Interviewer: The target is NADH-quinone oxidoreductase subunit C from Bacillaceae, and the binder is a nanobody, with residues counted straight along each chain.

Target sequence: MQFEYLTELHGTDFQTHMEVFLYLQSISRKRSLILKTKTDRDQPIVASVTSIWEGAMWPECEAYDLLGIRFEGHPNLHRIFLGEDWKGYPLRKDYKDENPLK

Starting nanobody, our first reference: QVQLQESGGGLVQPGGSLRLSCAASGRIDDIVYASWFRQAPGKEREFVAVAILKTGRPFYADSVQGRFTVSRDDAKNTVYLQMNSLKPEDTAVYYCAIRMELDEDHKRFYWGQGTQVTVSS

The two are predicted to dock like this:
């Protein structure tokens, strides 16, 4: 396996669709690779890569929490920052804060 | 690129207070959120606090709610964690983490090196 290390995973909202970016590194070969996957913005679902790279555990939860992207196969997908009753996904470009004041 | 430096850790008695700082340098446009995590010996890194630009309020782990306060000084590109009523259970290395909304090179997450907080009598 040439790419031993996942250096970053994040989601991005492009308004027309969403993408998940994976940044991979081969330390032994001193090479990097960027993988991108597109998903529908209304029901964004991609496969989890936590079974391949343990380092995806937190970043997939971050993307789920703040963008609403679901990662099928993630062992514990949850909102790591926001409370479970928080309405909306703050990193979406059309986000409107409809939550009550504290 | 972006470098984060935590400071303000140290030894404090139970019930005491500390203020951690996380100073950001380099290219720091478009910070989306700033957060604090911690890791105690033999435990996994855990979420502590986050200030998210678009929510208008910070969020905290249940274990620190009401005792810790996250804040920002945009003029100094610095994030603070005010820790009051400290307990031995708060002993950990505290890490600052920032997400940027930069499109080039696609790197969004930046982590500091950590600062030790020890709560002991």
């Amino acid at each position: 396996m040439q790419f031993e290390y996942l250096t970053e995973l994040h989601g991005t909202d492009f308004q027309t669709h969403m993408e998940v970016f994976l940044y991979l590194q081969s330390i032994s070969r001193k090479r990097s690779l960027i993988l991108k996957t597109k998903t529908d913005r209304d029901q964004p679902i991609v496969a989890s890569v936590t079974s391949i790279w343990e380092g995806a555990m937190w970043p997939e939860c971050e993307a789920y929490d703040l963008l609403g992207i679901r990662f099928e196969g993630h062992p514990n997908l949850h909102r790591i920052f926001l409370g479970e009753d928080w309405k909306g996904y703050p990193l979406r470009k059309d986000y409107k804060d409809e939550n009550p004041l504290k | 690129q972006v470098q984060l430096q935590e400071s303000g850790g140290g030894l404090v008695q139970p019930g005491g207070s500390l203020r951690l700082s996380c100073a950001a340098s380099g290219r720091i446009d478009d910070i989306v959120y700033a957060s604090w995590f911690r890791q105690a010996p033999g435990k996994e890194r855990e979420f502590v606090a986050v200030a998210i630009l678009k929510t208008g309020r910070p969020f905290y782990a249940d274990s620190v709610q009401g005792r810790f306060t996250v804040s920002r000084d945009d003029a100094k590109n610095t994030v603070y964690l005010q820790m009051n009523s400290l307990k031995p259970e708060d002993t950990a290395v505290y890490y600052c983490a920032i997400r940027m909304e930069l499109d080039e090179d696609h790197k969004r997450f930046y982590w500091g090196q950590g600062t030790q907080v020890t709560v002991s009598s």

Every structure and every outcome we discuss is a model's prediction; no experiment has tested any of them.

Interviewer: The first design makes three swaps: Val50Ile and Ile52Val in the second binding loop, and His106Lys in the third. Gain, loss or no change?

Designer: In the reference, Val50 packs against the target's Phe81, Ile52 makes only light contact, and His106 packs on Tyr23 and hydrogen-bonds to it. The prediction is a loss, so the reference stays. Ile50 adds contact with Leu66 and Val52 still reaches Pro90, but Lys106 merely grazes His10 and Tyr23, and the whole binder shifts. Losing the histidine's hold on Tyr23 may be what hurts, though the three swaps can't be separated.

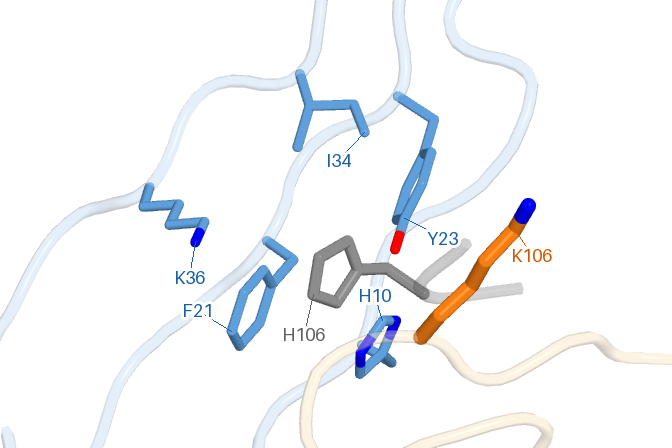
Close-up of His106Lys, with the old side chain in gray, the new one in orange and the target's His10, Phe21, Tyr23, Ile34 and Lys36 in blue. The close-ups each come from a single predicted structure, whose polar contacts are dashed; the description keeps to bonds found in a majority of the models.

Interviewer: Next, Arg108Ser alone, in the third loop. If we introduce it, should we expect the binder to improve?

Designer: Arg108 packs on the target's His10, and its backbone hydrogen-bonds to Glu8. No, a decline is predicted, and the reference stands. Ser108 keeps the backbone bond and adds a side-chain one to Glu8, but the packing on His10 goes. Two neighbors, Arg99 and Phe109, also lose some of their packing. Probably the small serine can't fill the arginine's space.

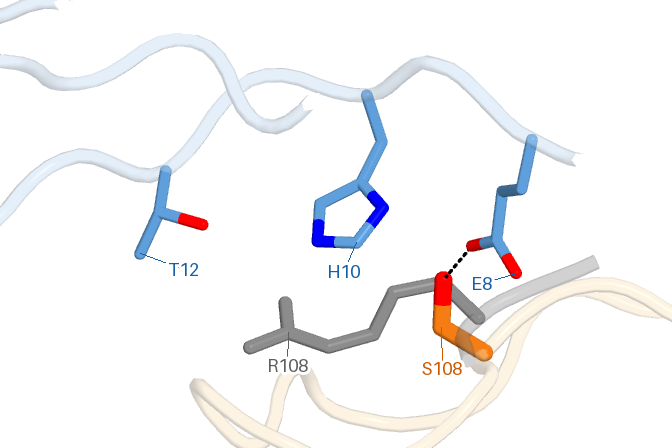
Close-up of Arg108Ser, with the target's Glu8, His10 and Thr12.

Interviewer: Now four swaps together: Tyr33Ile in the first loop, Ile52Val and Lys54Ile in the second, and Phe109Tyr in the third. Does this design still hold onto the target as well as before?

Designer: Tyr33 hydrogen-bonds to the target's Glu62 and packs on Glu62, Leu66 and Phe81. Lys54 lies on Pro90 and Tyr95, while Phe109 covers Glu8, His10, Trp58 and Glu62. No, it is predicted to hold on far less well, so we keep the reference. The model can't place this variant reliably, so there are no new contacts to interpret. Isoleucine at 33 can't make the tyrosine's side-chain hydrogen bond, which may contribute, but nothing here isolates it.

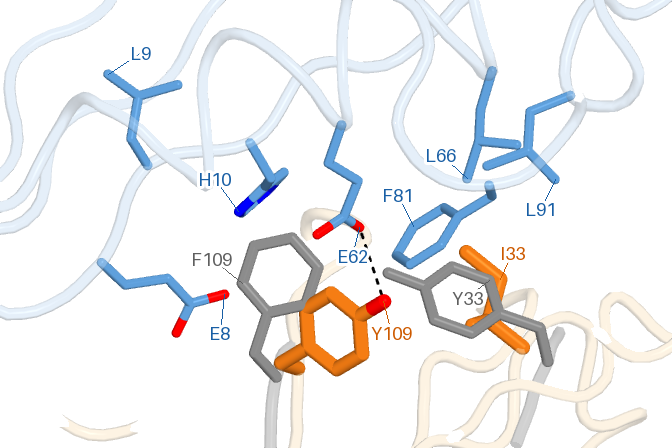
Close-up of Phe109Tyr and Tyr33Ile, with the target's Glu8, Leu9, His10, Glu62, Leu66, Phe81 and Leu91.

Interviewer: The same reference again, with Tyr33Phe, Phe59Ile in the second loop and Arg99Leu in the third. Does the combination do anything to binding at all?

Designer: Phe59 packs on the target's Leu82 and Trp86. Arg99 forms a salt bridge with Glu62, hydrogen-bonds to the backbone of Gly11 and packs on Leu91. Tyr33 has the contacts I just described. Yes, the swaps are predicted to weaken binding badly, and the reference holds. Again the placement is too uncertain to read. Two of the three remove polar groups that face Glu62, a plausible cause, but the blame can't be divided from this design.

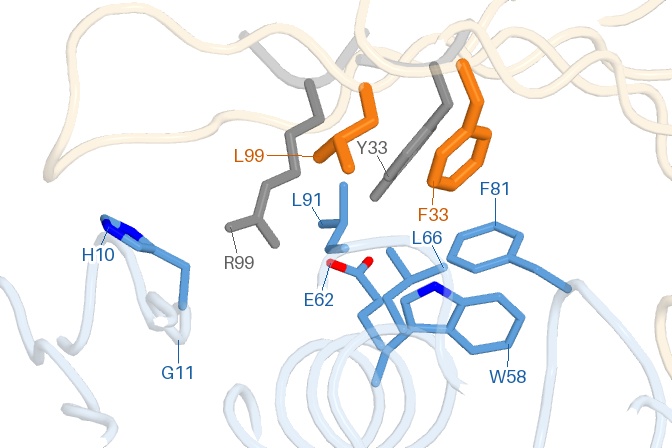
Close-up of Tyr33Phe and Arg99Leu, with the target's His10, Gly11, Trp58, Glu62, Leu66, Phe81 and Leu91.

Interviewer: Then take Arg99Leu by itself. Would the complex with the target be more or less stable?

Designer: Much less stable, by prediction, so the reference is unchanged. The modelled placement is unreliable once more, but this time a single swap is responsible. Leucine has no charge to pair with Glu62, which is the likely reason. It also means Arg99Leu could account for the previous failure by itself, leaving Tyr33Phe and Phe59Ile unjudged.

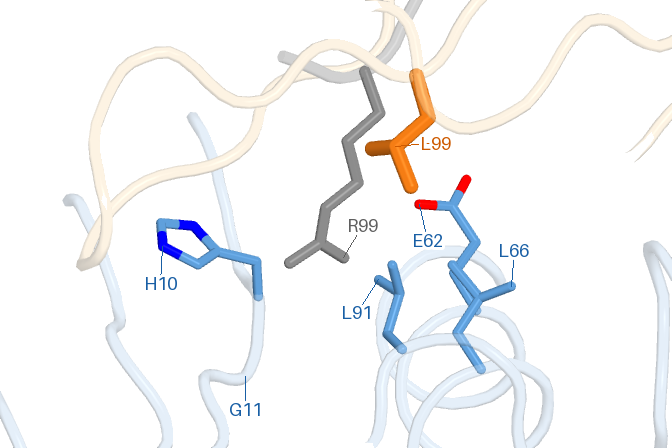
Close-up of Arg99Leu, with the target's His10, Gly11, Glu62, Leu66 and Leu91.

Interviewer: The next design combines Pro58Thr in the second loop with Lys107Leu and Phe109Leu in the third. Gain, loss or no change?

Designer: Pro58 has no lasting contact with the target, Lys107 only brushes Glu8 and Tyr23, and Phe109 has the broad packing mentioned earlier. A gain is predicted, and this design becomes the reference. Leu107 now packs on His10, and its backbone hydrogen-bonds there. Leu109 keeps its backbone bond to Glu8 but gives up the phenylalanine's packing. Elsewhere, Arg57 gains a salt bridge with Asp97. A greasy side chain settling on His10 may help, but the credit belongs to the group.

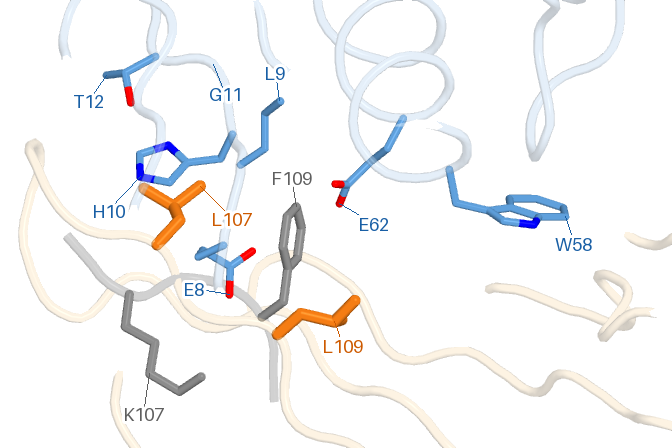
Close-up of Phe109Leu and Lys107Leu, with the target's Glu8, Leu9, His10, Gly11, Thr12, Trp58 and Glu62.

Interviewer: On that new reference, Val32Ile in the first loop. Should we expect an improvement?

Designer: Val32 packs on the target's Leu91. No meaningful change is expected, so the swap isn't carried forward. Ile32 packs on the same leucine, and the third loop trades a few contacts. The two side chains are both greasy and close in size, which probably explains the tie.

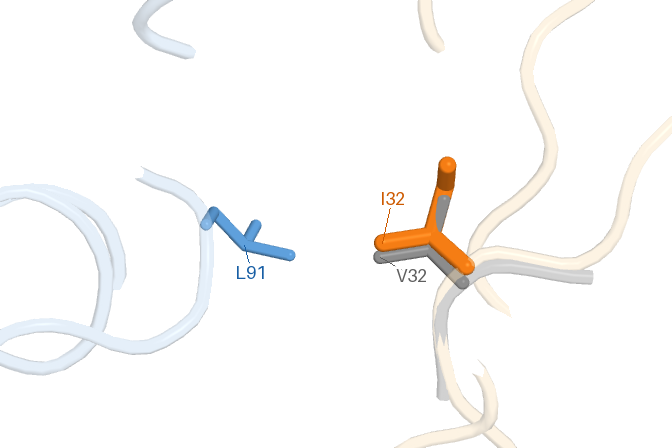
Close-up of Val32Ile, with the target's Leu91.

Interviewer: Now Tyr33Lys, Asp105Tyr and Leu109Thr together. Does this variant hold onto the target as well as the reference?

Designer: Tyr33 still has its original contacts. Asp105 packs on the target's Phe21, with a backbone hydrogen bond to Tyr23, and Leu109 has its backbone bond to Glu8. No, the variant is predicted to hold on far less well, and the reference remains. Yet Lys33 packs where the tyrosine did and forms a salt bridge with Glu62. Tyr105 moves to Thr12 and Phe14, and Thr109 bonds to Glu8 through both backbone and side chain. These contacts don't explain so large a drop.

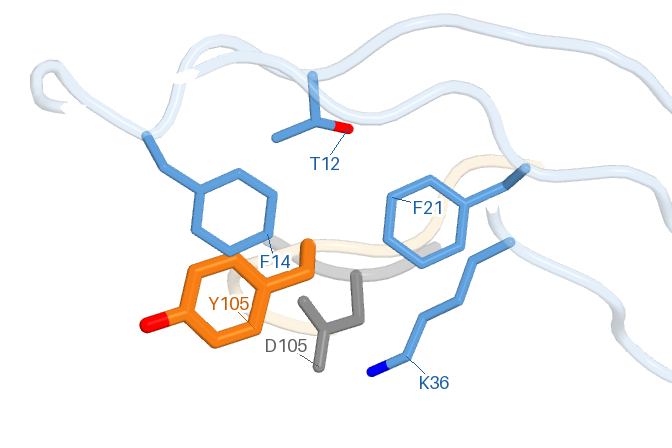
Close-up of Asp105Tyr, with the target's Thr12, Phe14, Phe21 and Lys36.

Interviewer: What about Asp105Gly alone? Does it do anything to binding?

Designer: Yes, it is predicted to strengthen it, and Gly105 joins the reference. The packing on Phe21 and the backbone bond to Tyr23 disappear. In their place, Gly105's backbone bonds to Thr12, and the neighboring His106 packs on Phe21. Perhaps a charged aspartate was a poor match for that greasy ring.

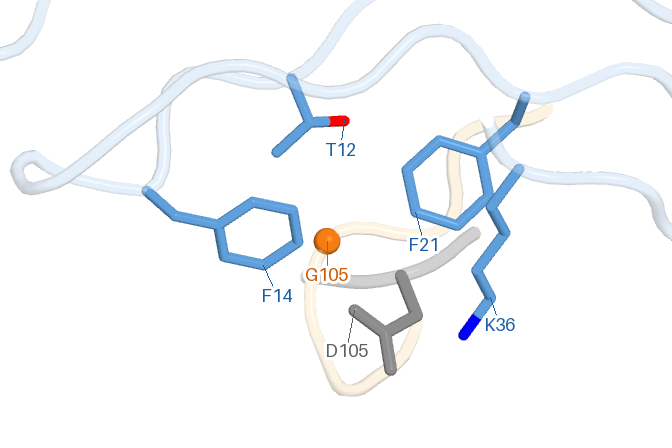
Close-up of Asp105Gly, with the target's Thr12, Phe14, Phe21 and Lys36.

Interviewer: Val50Pro is next. Would the complex be more or less stable?

Designer: Val50 still packs on the target's Phe81. Much less stable, according to the prediction, so the valine stays. Pro50 also touches Phe81, but nearby contacts fall away: Phe37 leaves Phe81, Ile52 leaves Pro90, and Lys54 drops its hydrogen bond to the backbone of Arg92. Proline's rigid ring may disturb the loop's shape.

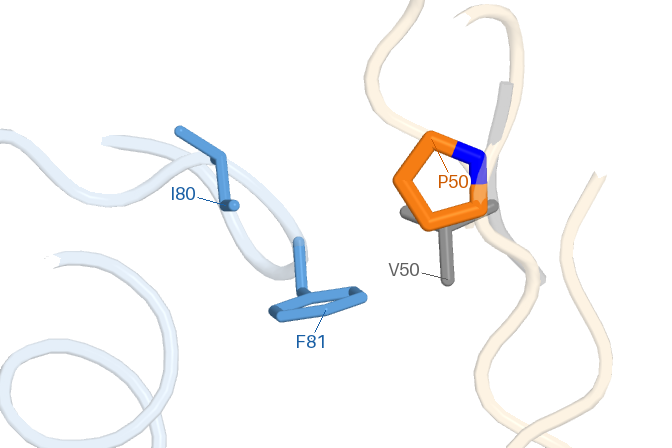
Close-up of Val50Pro, with the old binder laid onto the new pose and the target's Ile80 and Phe81.

Interviewer: Three more together: Tyr33Gly, Phe59Gln and Gly105Asn. Gain, loss or no change?

Designer: The reference has Tyr33 on Glu62, Leu66 and Phe81, Phe59 on Leu82 and Trp86, and Gly105's backbone bonded to Thr12. The forecast is a large loss, and the reference stays. The model offers no dependable placement. Two aromatic side chains vanish at once, a likely part of the trouble, though no single swap can be blamed.

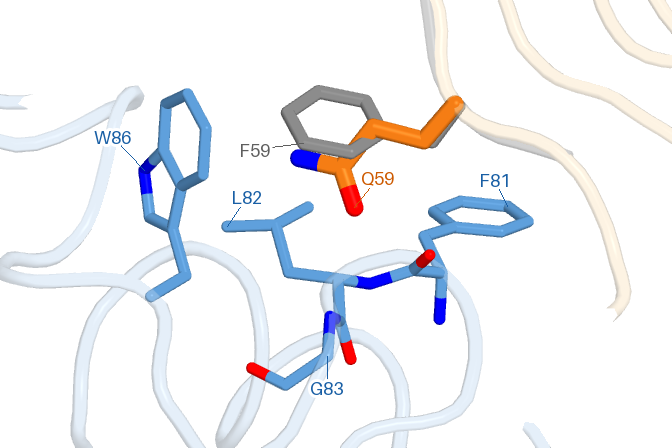
Close-up of Phe59Gln, with the variant laid onto the earlier design's pose and the target's Phe81, Leu82, Gly83 and Trp86.

Interviewer: Another set: Arg57Thr in the second loop, with Leu107His and Arg108Asn in the third. Should we expect the binder to improve?

Designer: Arg57 is busy: a salt bridge with the target's Asp97, hydrogen bonds to the backbone of Asn99 and Pro100, and packing on Trp86, Asn99 and Leu101. Leu107 sits on His10, and Arg108 now only skims Glu8. No meaningful change is expected, so the reference is kept. Thr57 retains just Trp86, His107 matches the leucine's contacts, and Asn108 still skims Glu8. Arg57's many contacts may be worth less than they look, unless another swap offsets their loss.

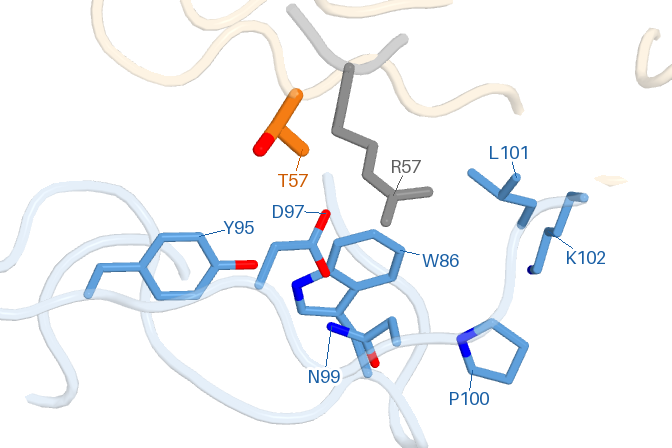
Close-up of Arg57Thr, with the target's Trp86, Tyr95, Asp97, Asn99, Pro100, Leu101 and Lys102.

Interviewer: Now four: Ala34Tyr in the first loop, Thr55Ile in the second, and Leu102Ile and His106Tyr in the third. Does this one hold on as well as before?

Designer: Ala34 and Leu102 have no steady contact with the target, Thr55 packs on Tyr95, and His106 on Phe21. Yes, and even better, the model predicts, so all four swaps enter the reference. Ile55 adds Pro90 to Tyr95. Tyr106 packs on Phe21 and Ile34 and hydrogen-bonds to Lys36. Tyrosine, both aromatic and polar, seems suited to that mixed patch, but the swaps share the credit.

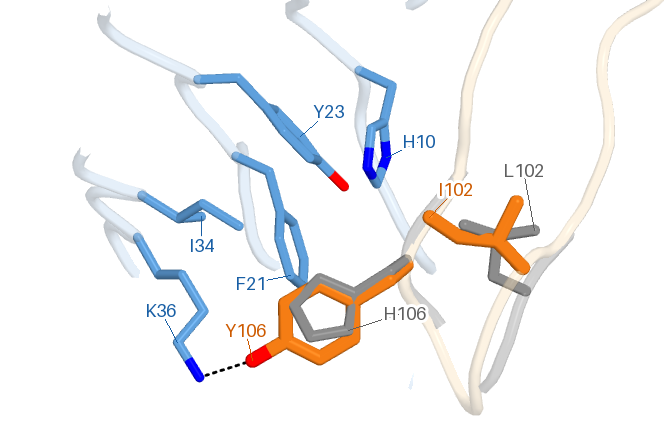
Close-up of His106Tyr and Leu102Ile, with the target's His10, Phe21, Tyr23, Ile34 and Lys36.

Interviewer: With those in place, does Leu107Gln do anything to binding?

Designer: Leu107 packs on the target's His10, and its backbone bonds to His10 and Tyr23. Not really; it is predicted to be neutral, and leucine remains. Gln107 repeats all of those contacts. Since the hydrogen bonds come from the backbone, the side chain probably matters less here.

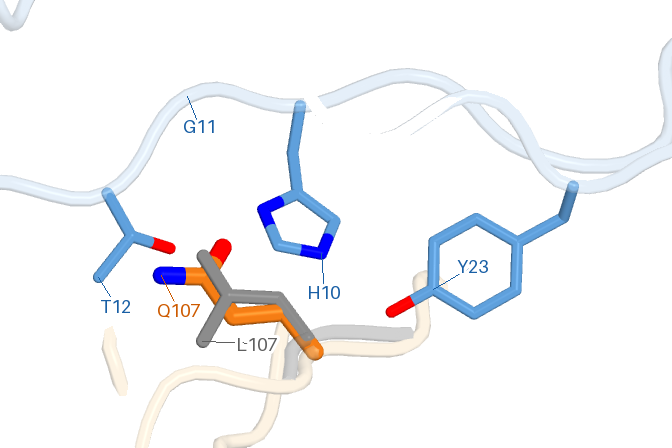
Close-up of Leu107Gln, with the target's His10, Gly11, Thr12 and Tyr23.

Interviewer: And Lys54Arg? More stable or less?

Designer: Lys54 hydrogen-bonds to the backbone of the target's Arg92. About equally stable, by prediction, so the lysine stays. Arg54 reaches the backbone of Leu91, Arg92 and Lys93 and packs on Lys93. The extra contacts bring no predicted benefit, perhaps because its positive charge sits beside others like it.

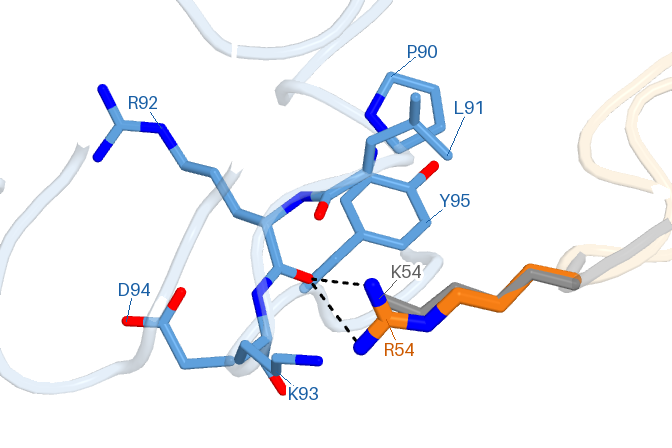
Close-up of Lys54Arg, with the target's Pro90, Leu91, Arg92, Lys93, Asp94 and Tyr95.

Interviewer: Next, Arg57Met, Phe59Leu and Arg99Ser together. Gain, loss or no change?

Designer: Arg57 still pairs with Asp97, and Phe59 still packs on Leu82 and Trp86. Arg99 now forms salt bridges with both Glu8 and Glu62. A large loss is predicted, so the reference stands. Met57 keeps only Trp86, Leu59 only Leu82, and Ser99 barely reaches Glu62. Losing the positive charge between two acids is the likeliest cause, in keeping with Arg99Leu, but this design doesn't isolate it.

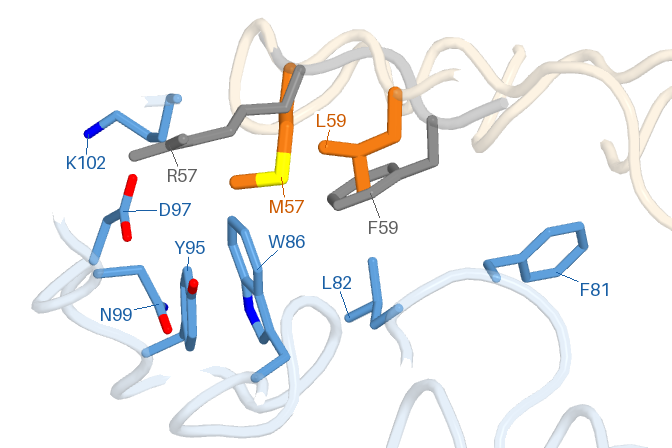
Close-up of Arg57Met and Phe59Leu, with the target's Phe81, Leu82, Trp86, Tyr95, Asp97, Asn99 and Lys102.

Interviewer: Then Phe59Met alone. Should we expect an improvement?

Designer: No, no meaningful change is expected, and phenylalanine stays. Met59 keeps Trp86 but loses Leu82, while Phe37 picks up Ile80. Methionine is also large and greasy, so it probably makes an adequate stand-in.

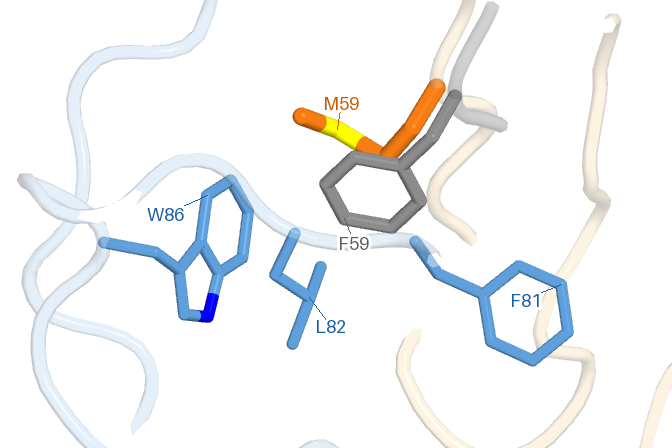
Close-up of Phe59Met, with the target's Phe81, Leu82 and Trp86.

Interviewer: Which design is the overall best, then?

Designer: The reference as it stood after Ala34Tyr, Thr55Ile, Leu102Ile and His106Tyr. It also carries Pro58Thr, Lys107Leu, Phe109Leu and Asp105Gly, and is predicted to be far better than the starting nanobody.

Final design: QVQLQESGGGLVQPGGSLRLSCAASGRIDDIVYYSWFRQAPGKEREFVAVAILKIGRTFYADSVQGRFTVSRDDAKNTVYLQMNSLKPEDTAVYYCAIRMEIDEGYLRLYWGQGTQVTVSS

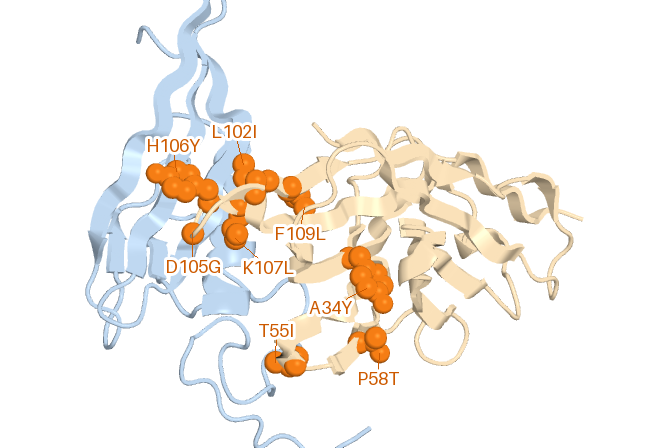
The whole final complex, with the target in pale blue, the binder in pale orange and the side chains that differ from the start as orange spheres.

Interviewer: So what does this target want from a binder?

Designer: Above all, the predictions favor a positive charge at 99, facing the target's Glu8 and Glu62. Leucine there fails alone, and serine fails in company. Tyrosine at 33 looks worth keeping beside Glu62, Leu66 and Phe81: every design that replaces it does far worse, though always with other swaps present.

Around Phe81, Leu82 and Trp86, the predictions favor greasy side chains: valine at 50, and phenylalanine or methionine at 59. Avoid proline at 50. At 55, isoleucine suits Pro90 and Tyr95, though its gain is shared.

In the third loop, glycine beats aspartate at 105, and tyrosine at 106 appears to suit Phe21, Ile34 and Lys36, again with shared credit. Position 107 is forgiving: leucine and glutamine come out even, and histidine passes within a group. Leucine at 109 belongs to a winning group, so its own worth is unknown. At 108, serine hurts the starting design, yet asparagine is tolerated in a later group, once the arginine has little contact left to lose.

Finally, don't just count contacts. Arginine at 54 gains several for no predicted benefit, and threonine at 57 gives up many in a group that comes out even.